# Editing a nanobody against a winged helix-turn-helix regulator

The target is a winged helix-turn-helix transcriptional regulator from Clostridium scindens.

Target sequence: MEQIEMNYPKEFDELVDSFYEIERILNALEKKPRTYGAENLLYSGEAHTLKIIAENEGLTQKALSELMYRTKGATSIMVDKLVKKGLIIKSSGRGDQRKNTLCLTEEGKTVNKNHLKYDEDWIASWFHSMEISPEQLATTNEVIKKCIEYYKKNFIGQNSCP

Starting nanobody, numbered sequentially along the chain: QVQLVESGGGLVQAGGSLRLSCAASGATFSIAEITWFRQAPGKEREFVAAVPLRSGITTYLPSVKGRFTISRDNAKNTVYLQMSSLKPEDTAVYYCGGSPIPGFIAPEEIDYWGQGTQVTVSS

All structures and effects on binding here are computed predictions, not measurements.

## 1. P52→T

Relative to the starting design, P52→T is predicted to bind better. In CDR2, the proline lies against the target's Y118 and D121. Threonine keeps the Y118 contact, while hydrogen bonds from binder R54 to D121 and from binder T59 to Y118 disappear. Those losses do not explain a gain, though a small polar residue may suit the neighbouring carboxylate. This candidate becomes the parent, the design on which further edits are made.

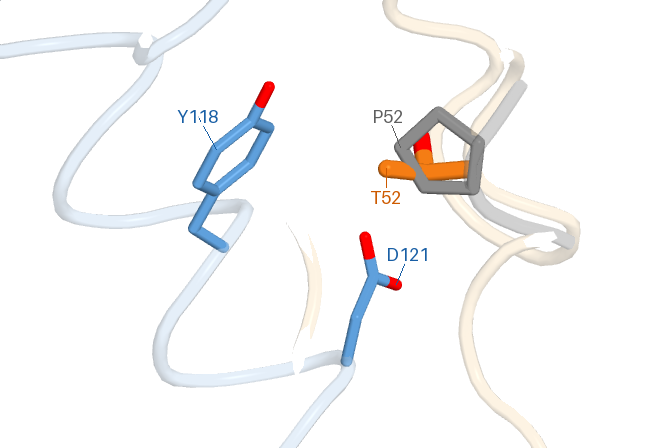
P52→T beside target Y118 and D121, with the old side chain gray, the new one orange and target residues blue. These views use one predicted model apiece and draw its polar contacts as dashes; the text goes by what most predictions agree on, which may be fewer bonds.

## 2. S30→I

The S30→I variant is expected to bind about as well as the parent. This CDR1 serine makes a backbone hydrogen bond to the target's S125, whereas isoleucine only grazes S125 and S129. The bond seems dispensable, and the added hydrocarbon finds little to bury against. S30 stays.

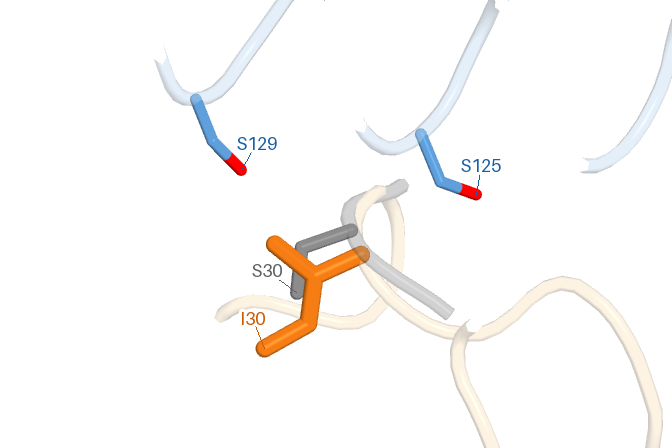
S30→I with target S125 and S129.

## 3. F29→L

Carrying F29→L, the binder is predicted to improve on the parent. Both side chains rest against the target's H128, so this CDR1 contact does not need an aromatic ring. Meanwhile, the backbone hydrogen bond to target S125 passes from binder S30 to P100 in CDR3. The smaller leucine may let the loops settle more comfortably against the helix. The edit is carried forward.

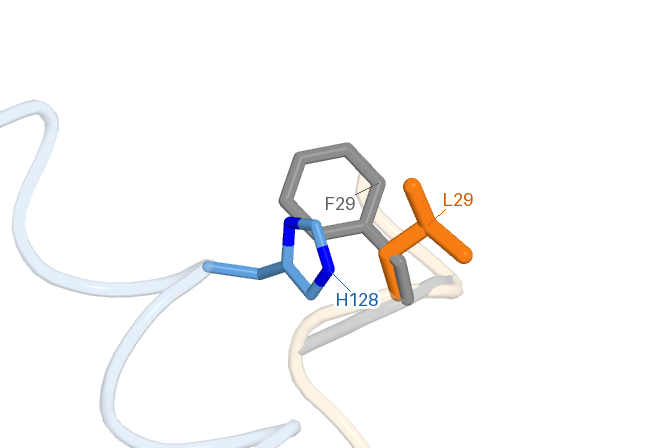
F29→L with target H128.

## 4. I31→M

I31→M leaves predicted binding essentially unchanged. Isoleucine and methionine both only brush the target's S125, so this CDR1 side chain probably contributes little. Binder R54 regains its backbone hydrogen bond to target D121, without evident benefit. The parent keeps I31.

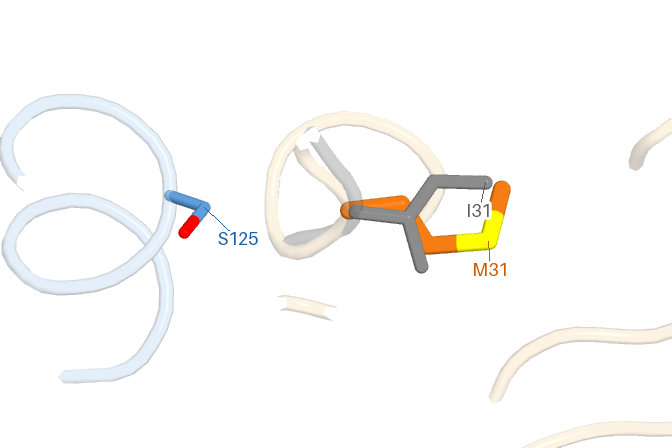
I31→M with target S125.

## 5. T52→H

In the T52→H variant, modelled recognition of the target is poorer than in the parent. In the current parent, T52 touches the target's Y118 and hydrogen-bonds to D121. Histidine does both and also presses against D121, while binder R54 gains a salt bridge to that aspartate.

The cost appears nearby, where binder L29, A32 and R54 lose their contacts with target H128, D121 and A124, respectively. The ring probably takes too much room and displaces its neighbours. T52 is retained.

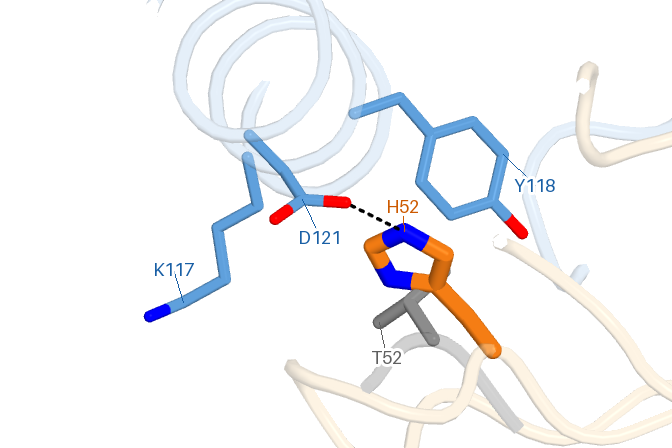
T52→H with target K117, Y118 and D121.

## 6. A32→L + P102→G

Relative to the parent, A32→L + P102→G is predicted to bind far worse. In the parent, A32 of CDR1 sits against the target's D121, and P102 of CDR3 lies against Y118 and W122 while its backbone hydrogen-bonds to R34. The candidate cannot be placed reliably on the target, so there are no new contacts to interpret. Leucine could crowd the aspartate and glycine could loosen CDR3, but this pair cannot separate the two. Neither edit is kept.

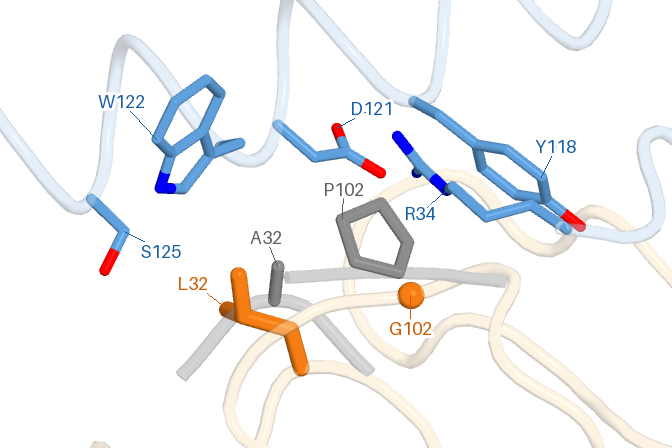
A32→L + P102→G with target R34, Y118, D121, W122 and S125.

## 7. I57→P

The I57→P variant is expected to bind less tightly than the parent. This CDR2 isoleucine covers the target's N114, K117 and Y118. Proline keeps N114 and Y118 but trades K117 for G37.

Binder S55 also loses its K117 contact and its side-chain hydrogen bond to D121, bonding to target E120 instead. New backbone bonds from binder R54 and G56 to D121 do not compensate. Proline's constrained backbone probably reshapes the loop, and the edit is dropped.

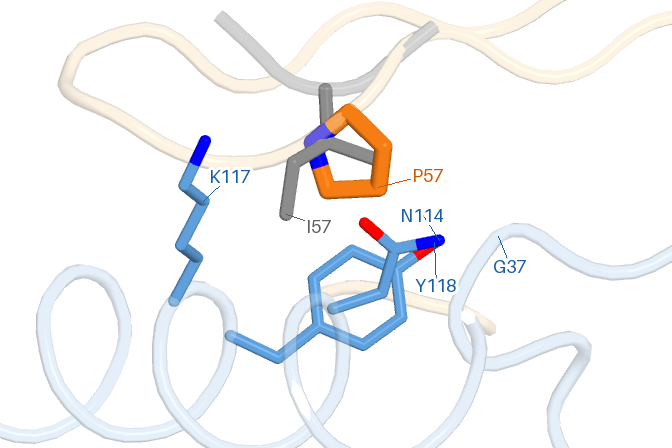
I57→P with target G37, N114, K117 and Y118.

## 8. L29→G + S55→Y

With L29→G + S55→Y, the binder is predicted to be impaired relative to the parent. Glycine removes the CDR1 side chain that rests on the target's H128, leaving only glancing contacts. In CDR2, S55 hydrogen-bonds to target D121 through both backbone and side chain. Tyrosine gives up those bonds and reaches E120, while still touching K117. Either loss could account for the decline, and the parent stands.

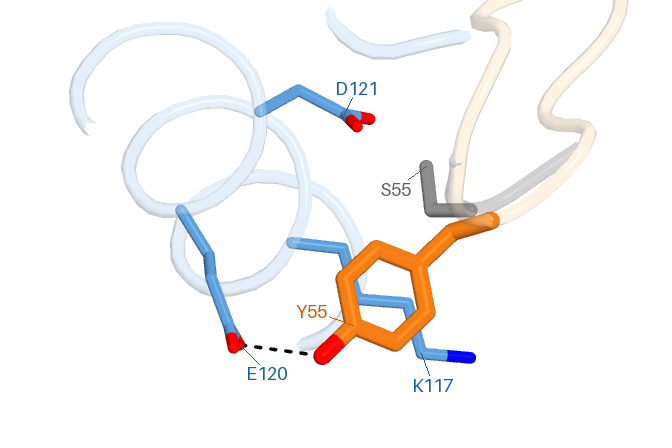
The S55→Y edit with target K117, E120 and D121.

## 9. R54→I + I57→V

R54→I + I57→V strengthens predicted binding to the target. The arginine lies against the target's A124, with no salt bridge in this parent. Isoleucine contacts E120 instead and makes a backbone hydrogen bond to D121. Binder L53 gains a backbone bond to D121 too, while T52 loses its hydrogen bond there. At position 57, valine preserves the contacts with target N114, K117 and Y118.

The shorter side chains may let the CDR2 backbone close around the aspartate, although neither edit can be credited alone. Both go into the new parent.

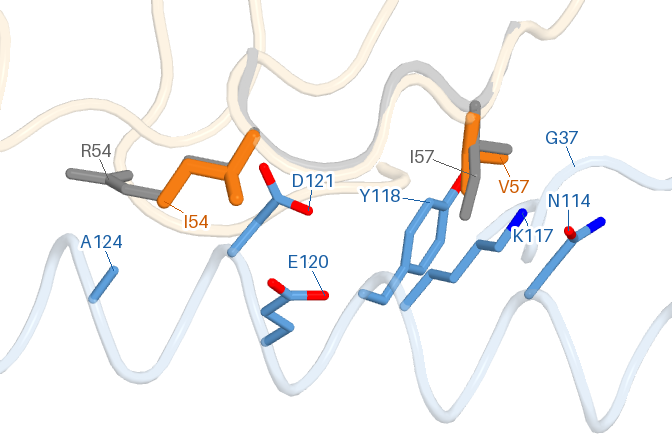
R54→I + I57→V with target G37, N114, K117, Y118, E120, D121 and A124.

## 10. S55→E

In the S55→E variant, recognition of the target is predicted to be poorer than in the parent. The serine now hydrogen-bonds to the backbone of target K117 as well as to D121. Glutamate keeps the backbone bond to D121 but loses the other bonds, and binder I54 comes away from target E120. Glutamate cannot stand in for a hydroxyl donor, and its charge, placed against E120 and D121, is probably unwelcome. S55 stays.

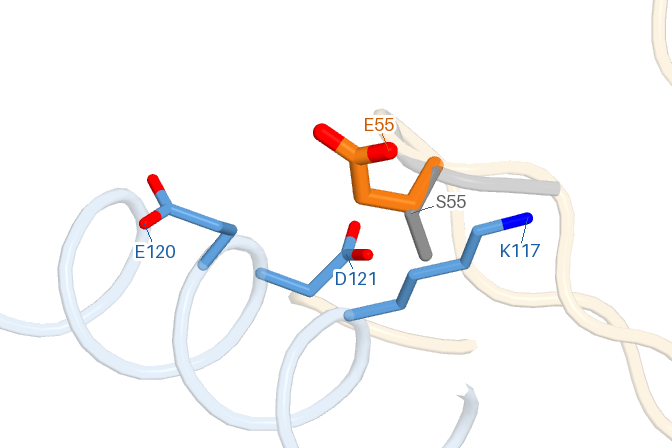
S55→E with target K117, E120 and D121.

## 11. F104→Y + I105→T

Relative to the parent, F104→Y + I105→T is predicted to bind worse. In CDR3, F104 lies against the target's L29, K32 and R34, and tyrosine keeps only K32 and R34. I105 skims target T35 and L41, whereas threonine makes no consistent contact. Both edits make this stretch more polar and shed some nonpolar contact, so either could be responsible. The pair is set aside.

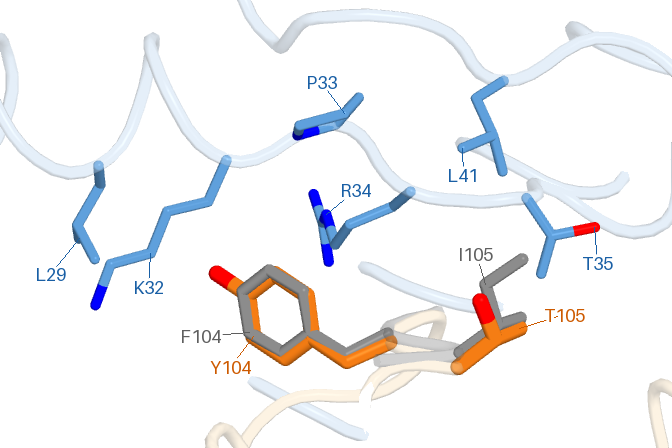
F104→Y + I105→T with target L29, K32, P33, R34, T35 and L41.

## 12. T59→D

The T59→D variant is expected to bind far less tightly than the parent. This CDR2 threonine rests against T35 in a target loop. Aspartate hydrogen-bonds to T35 and touches G37, so the contacts alone do not explain so large a drop. One possibility is that partly burying a carboxylate, with no positive partner, costs more than the hydrogen bond returns. T59 is retained.

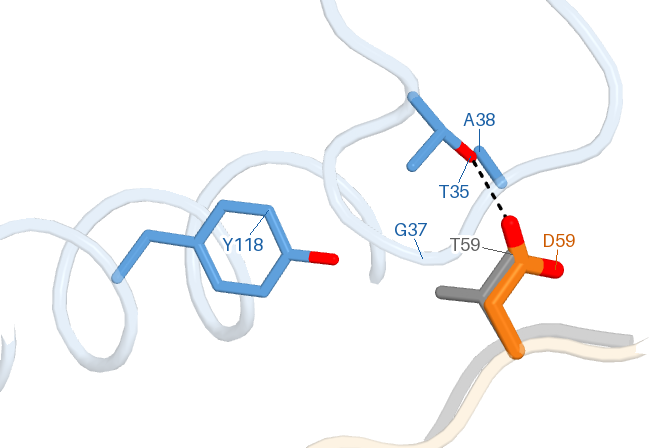
T59→D with target T35, G37, A38 and Y118.

## 13. I101→E

Carrying I101→E, the binder is impaired in modelled binding relative to the parent. This CDR3 isoleucine nestles among the target's L29, R34 and W122. Glutamate forms a salt bridge with R34 and still touches W122, but loses the target leucine. The site appears to favor hydrophobic filling even when a charge partner is available. The edit is not kept.

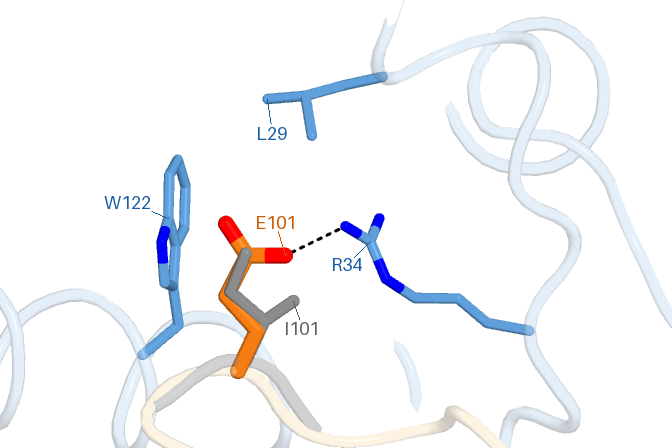
I101→E with target L29, R34 and W122.

## 14. P100→S

P100→S leaves expected binding about where it was. Both residues hydrogen-bond to the target's S125 through the CDR3 backbone, which plausibly explains why the side chain can be exchanged. The parent keeps P100.

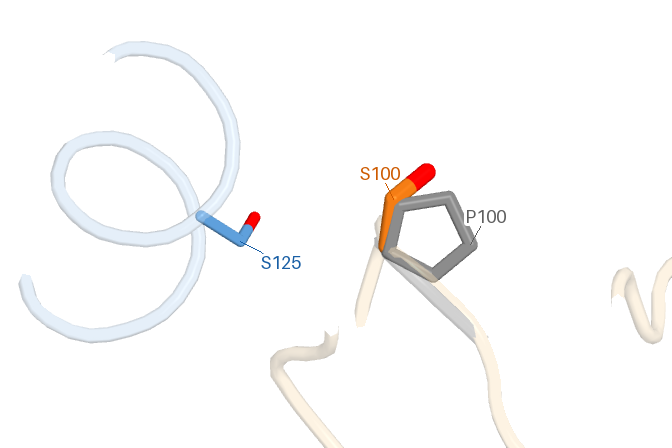
P100→S with target S125.

## 15. P102→G

In the P102→G variant, predicted recognition is far poorer than in the parent. Glycine preserves the backbone hydrogen bond to the target's R34, but the contacts with Y118 and W122 go with the proline ring. Binder I54 and T59 also lose touch with target E120 and T35.

The proline probably both fills an aromatic niche and stiffens CDR3. Its removal alone could therefore explain much of candidate 6's decline, leaving the effect of A32→L unknown. P102 stays.

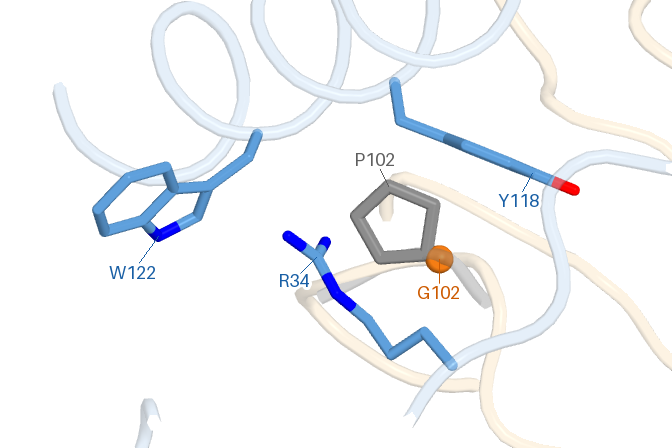
P102→G with target R34, Y118 and W122.

## 16. S55→R

Relative to the parent, S55→R is predicted to bind far worse. Arginine makes a salt bridge to the target's E120 and keeps the backbone bond to D121. Like glutamate, however, it loses the serine's side-chain bond to D121 and the bond to the K117 backbone, and binder I54 again leaves E120. Since both charges fare poorly, and tyrosine also gives up the D121 bond, the likely requirement is a short side chain with a well-placed hydroxyl. The serine is retained.

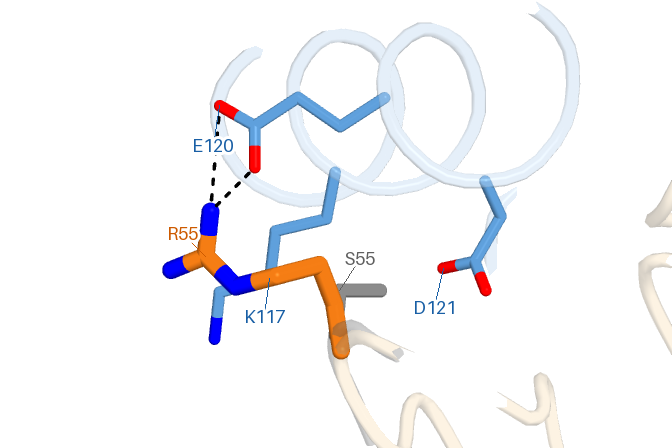
S55→R with target K117, E120 and D121.

## 17. F104→Y + I110→Y

The F104→Y + I110→Y variant is expected to bind about as well as the parent. Y104 again keeps the target's K32 and R34 and loses target L29. Position 110, further along CDR3, makes no lasting contact as either residue. This suggests that Y104 is tolerated and that I105→T caused the decline in candidate 11, though neither was tested alone. The parent is unchanged.

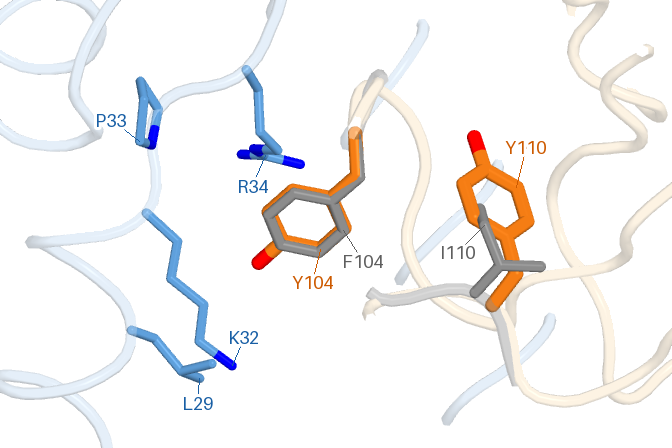
F104→Y + I110→Y with target L29, K32, P33 and R34.

## What the target favors

The best design is candidate 9, carrying F29→L + P52→T + R54→I + I57→V. It is predicted to bind far better than the start, with moderate confidence in the modelled interface.

Final sequence: QVQLVESGGGLVQAGGSLRLSCAASGATLSIAEITWFRQAPGKEREFVAAVTLISGVTTYLPSVKGRFTISRDNAKNTVYLQMSSLKPEDTAVYYCGGSPIPGFIAPEEIDYWGQGTQVTVSS

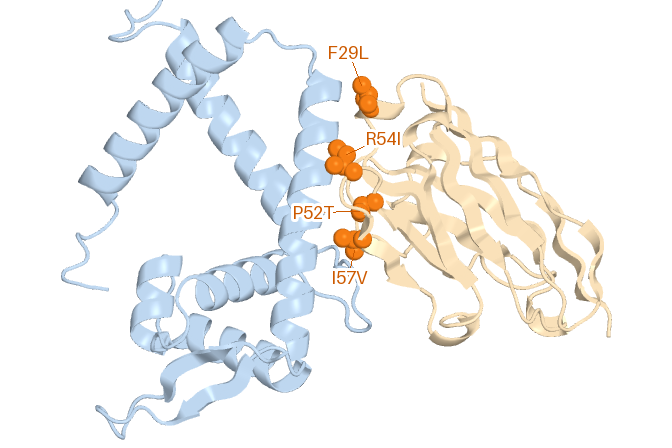
The final complex, with the target pale blue, the binder pale orange and side chains that differ from the start as orange spheres.

The predictions favor a compact CDR2 around the target's D121, bonding through the backbone of binder residues 53 to 55 and the hydroxyl of S55. Binder position 52 does best with threonine, and I54 with V57 suits the neighbouring helix surface. Position 59 prefers neutral threonine against target T35. In CDR1, leucine at 29 is favored over phenylalanine against target H128.

In CDR3, the predictions favor hydrophobic I101 among target L29, R34 and W122, and the P102 ring against Y118 and W122. An aromatic residue at 104 lies along target K32 and R34, and I105 is probably worth keeping. The binder's G103 backbone bond to target T35 and its E109 salt bridge to K32 persist but are untested. Binder positions 30, 31, 100 and probably 110 tolerate the replacements tried.

The changes to avoid in the binder are bulk at 52 or 55, proline at 57, negative charge at 59 or 101, and glycine at 102. On this surface, the predictions favor close fit over a new salt bridge that sacrifices it.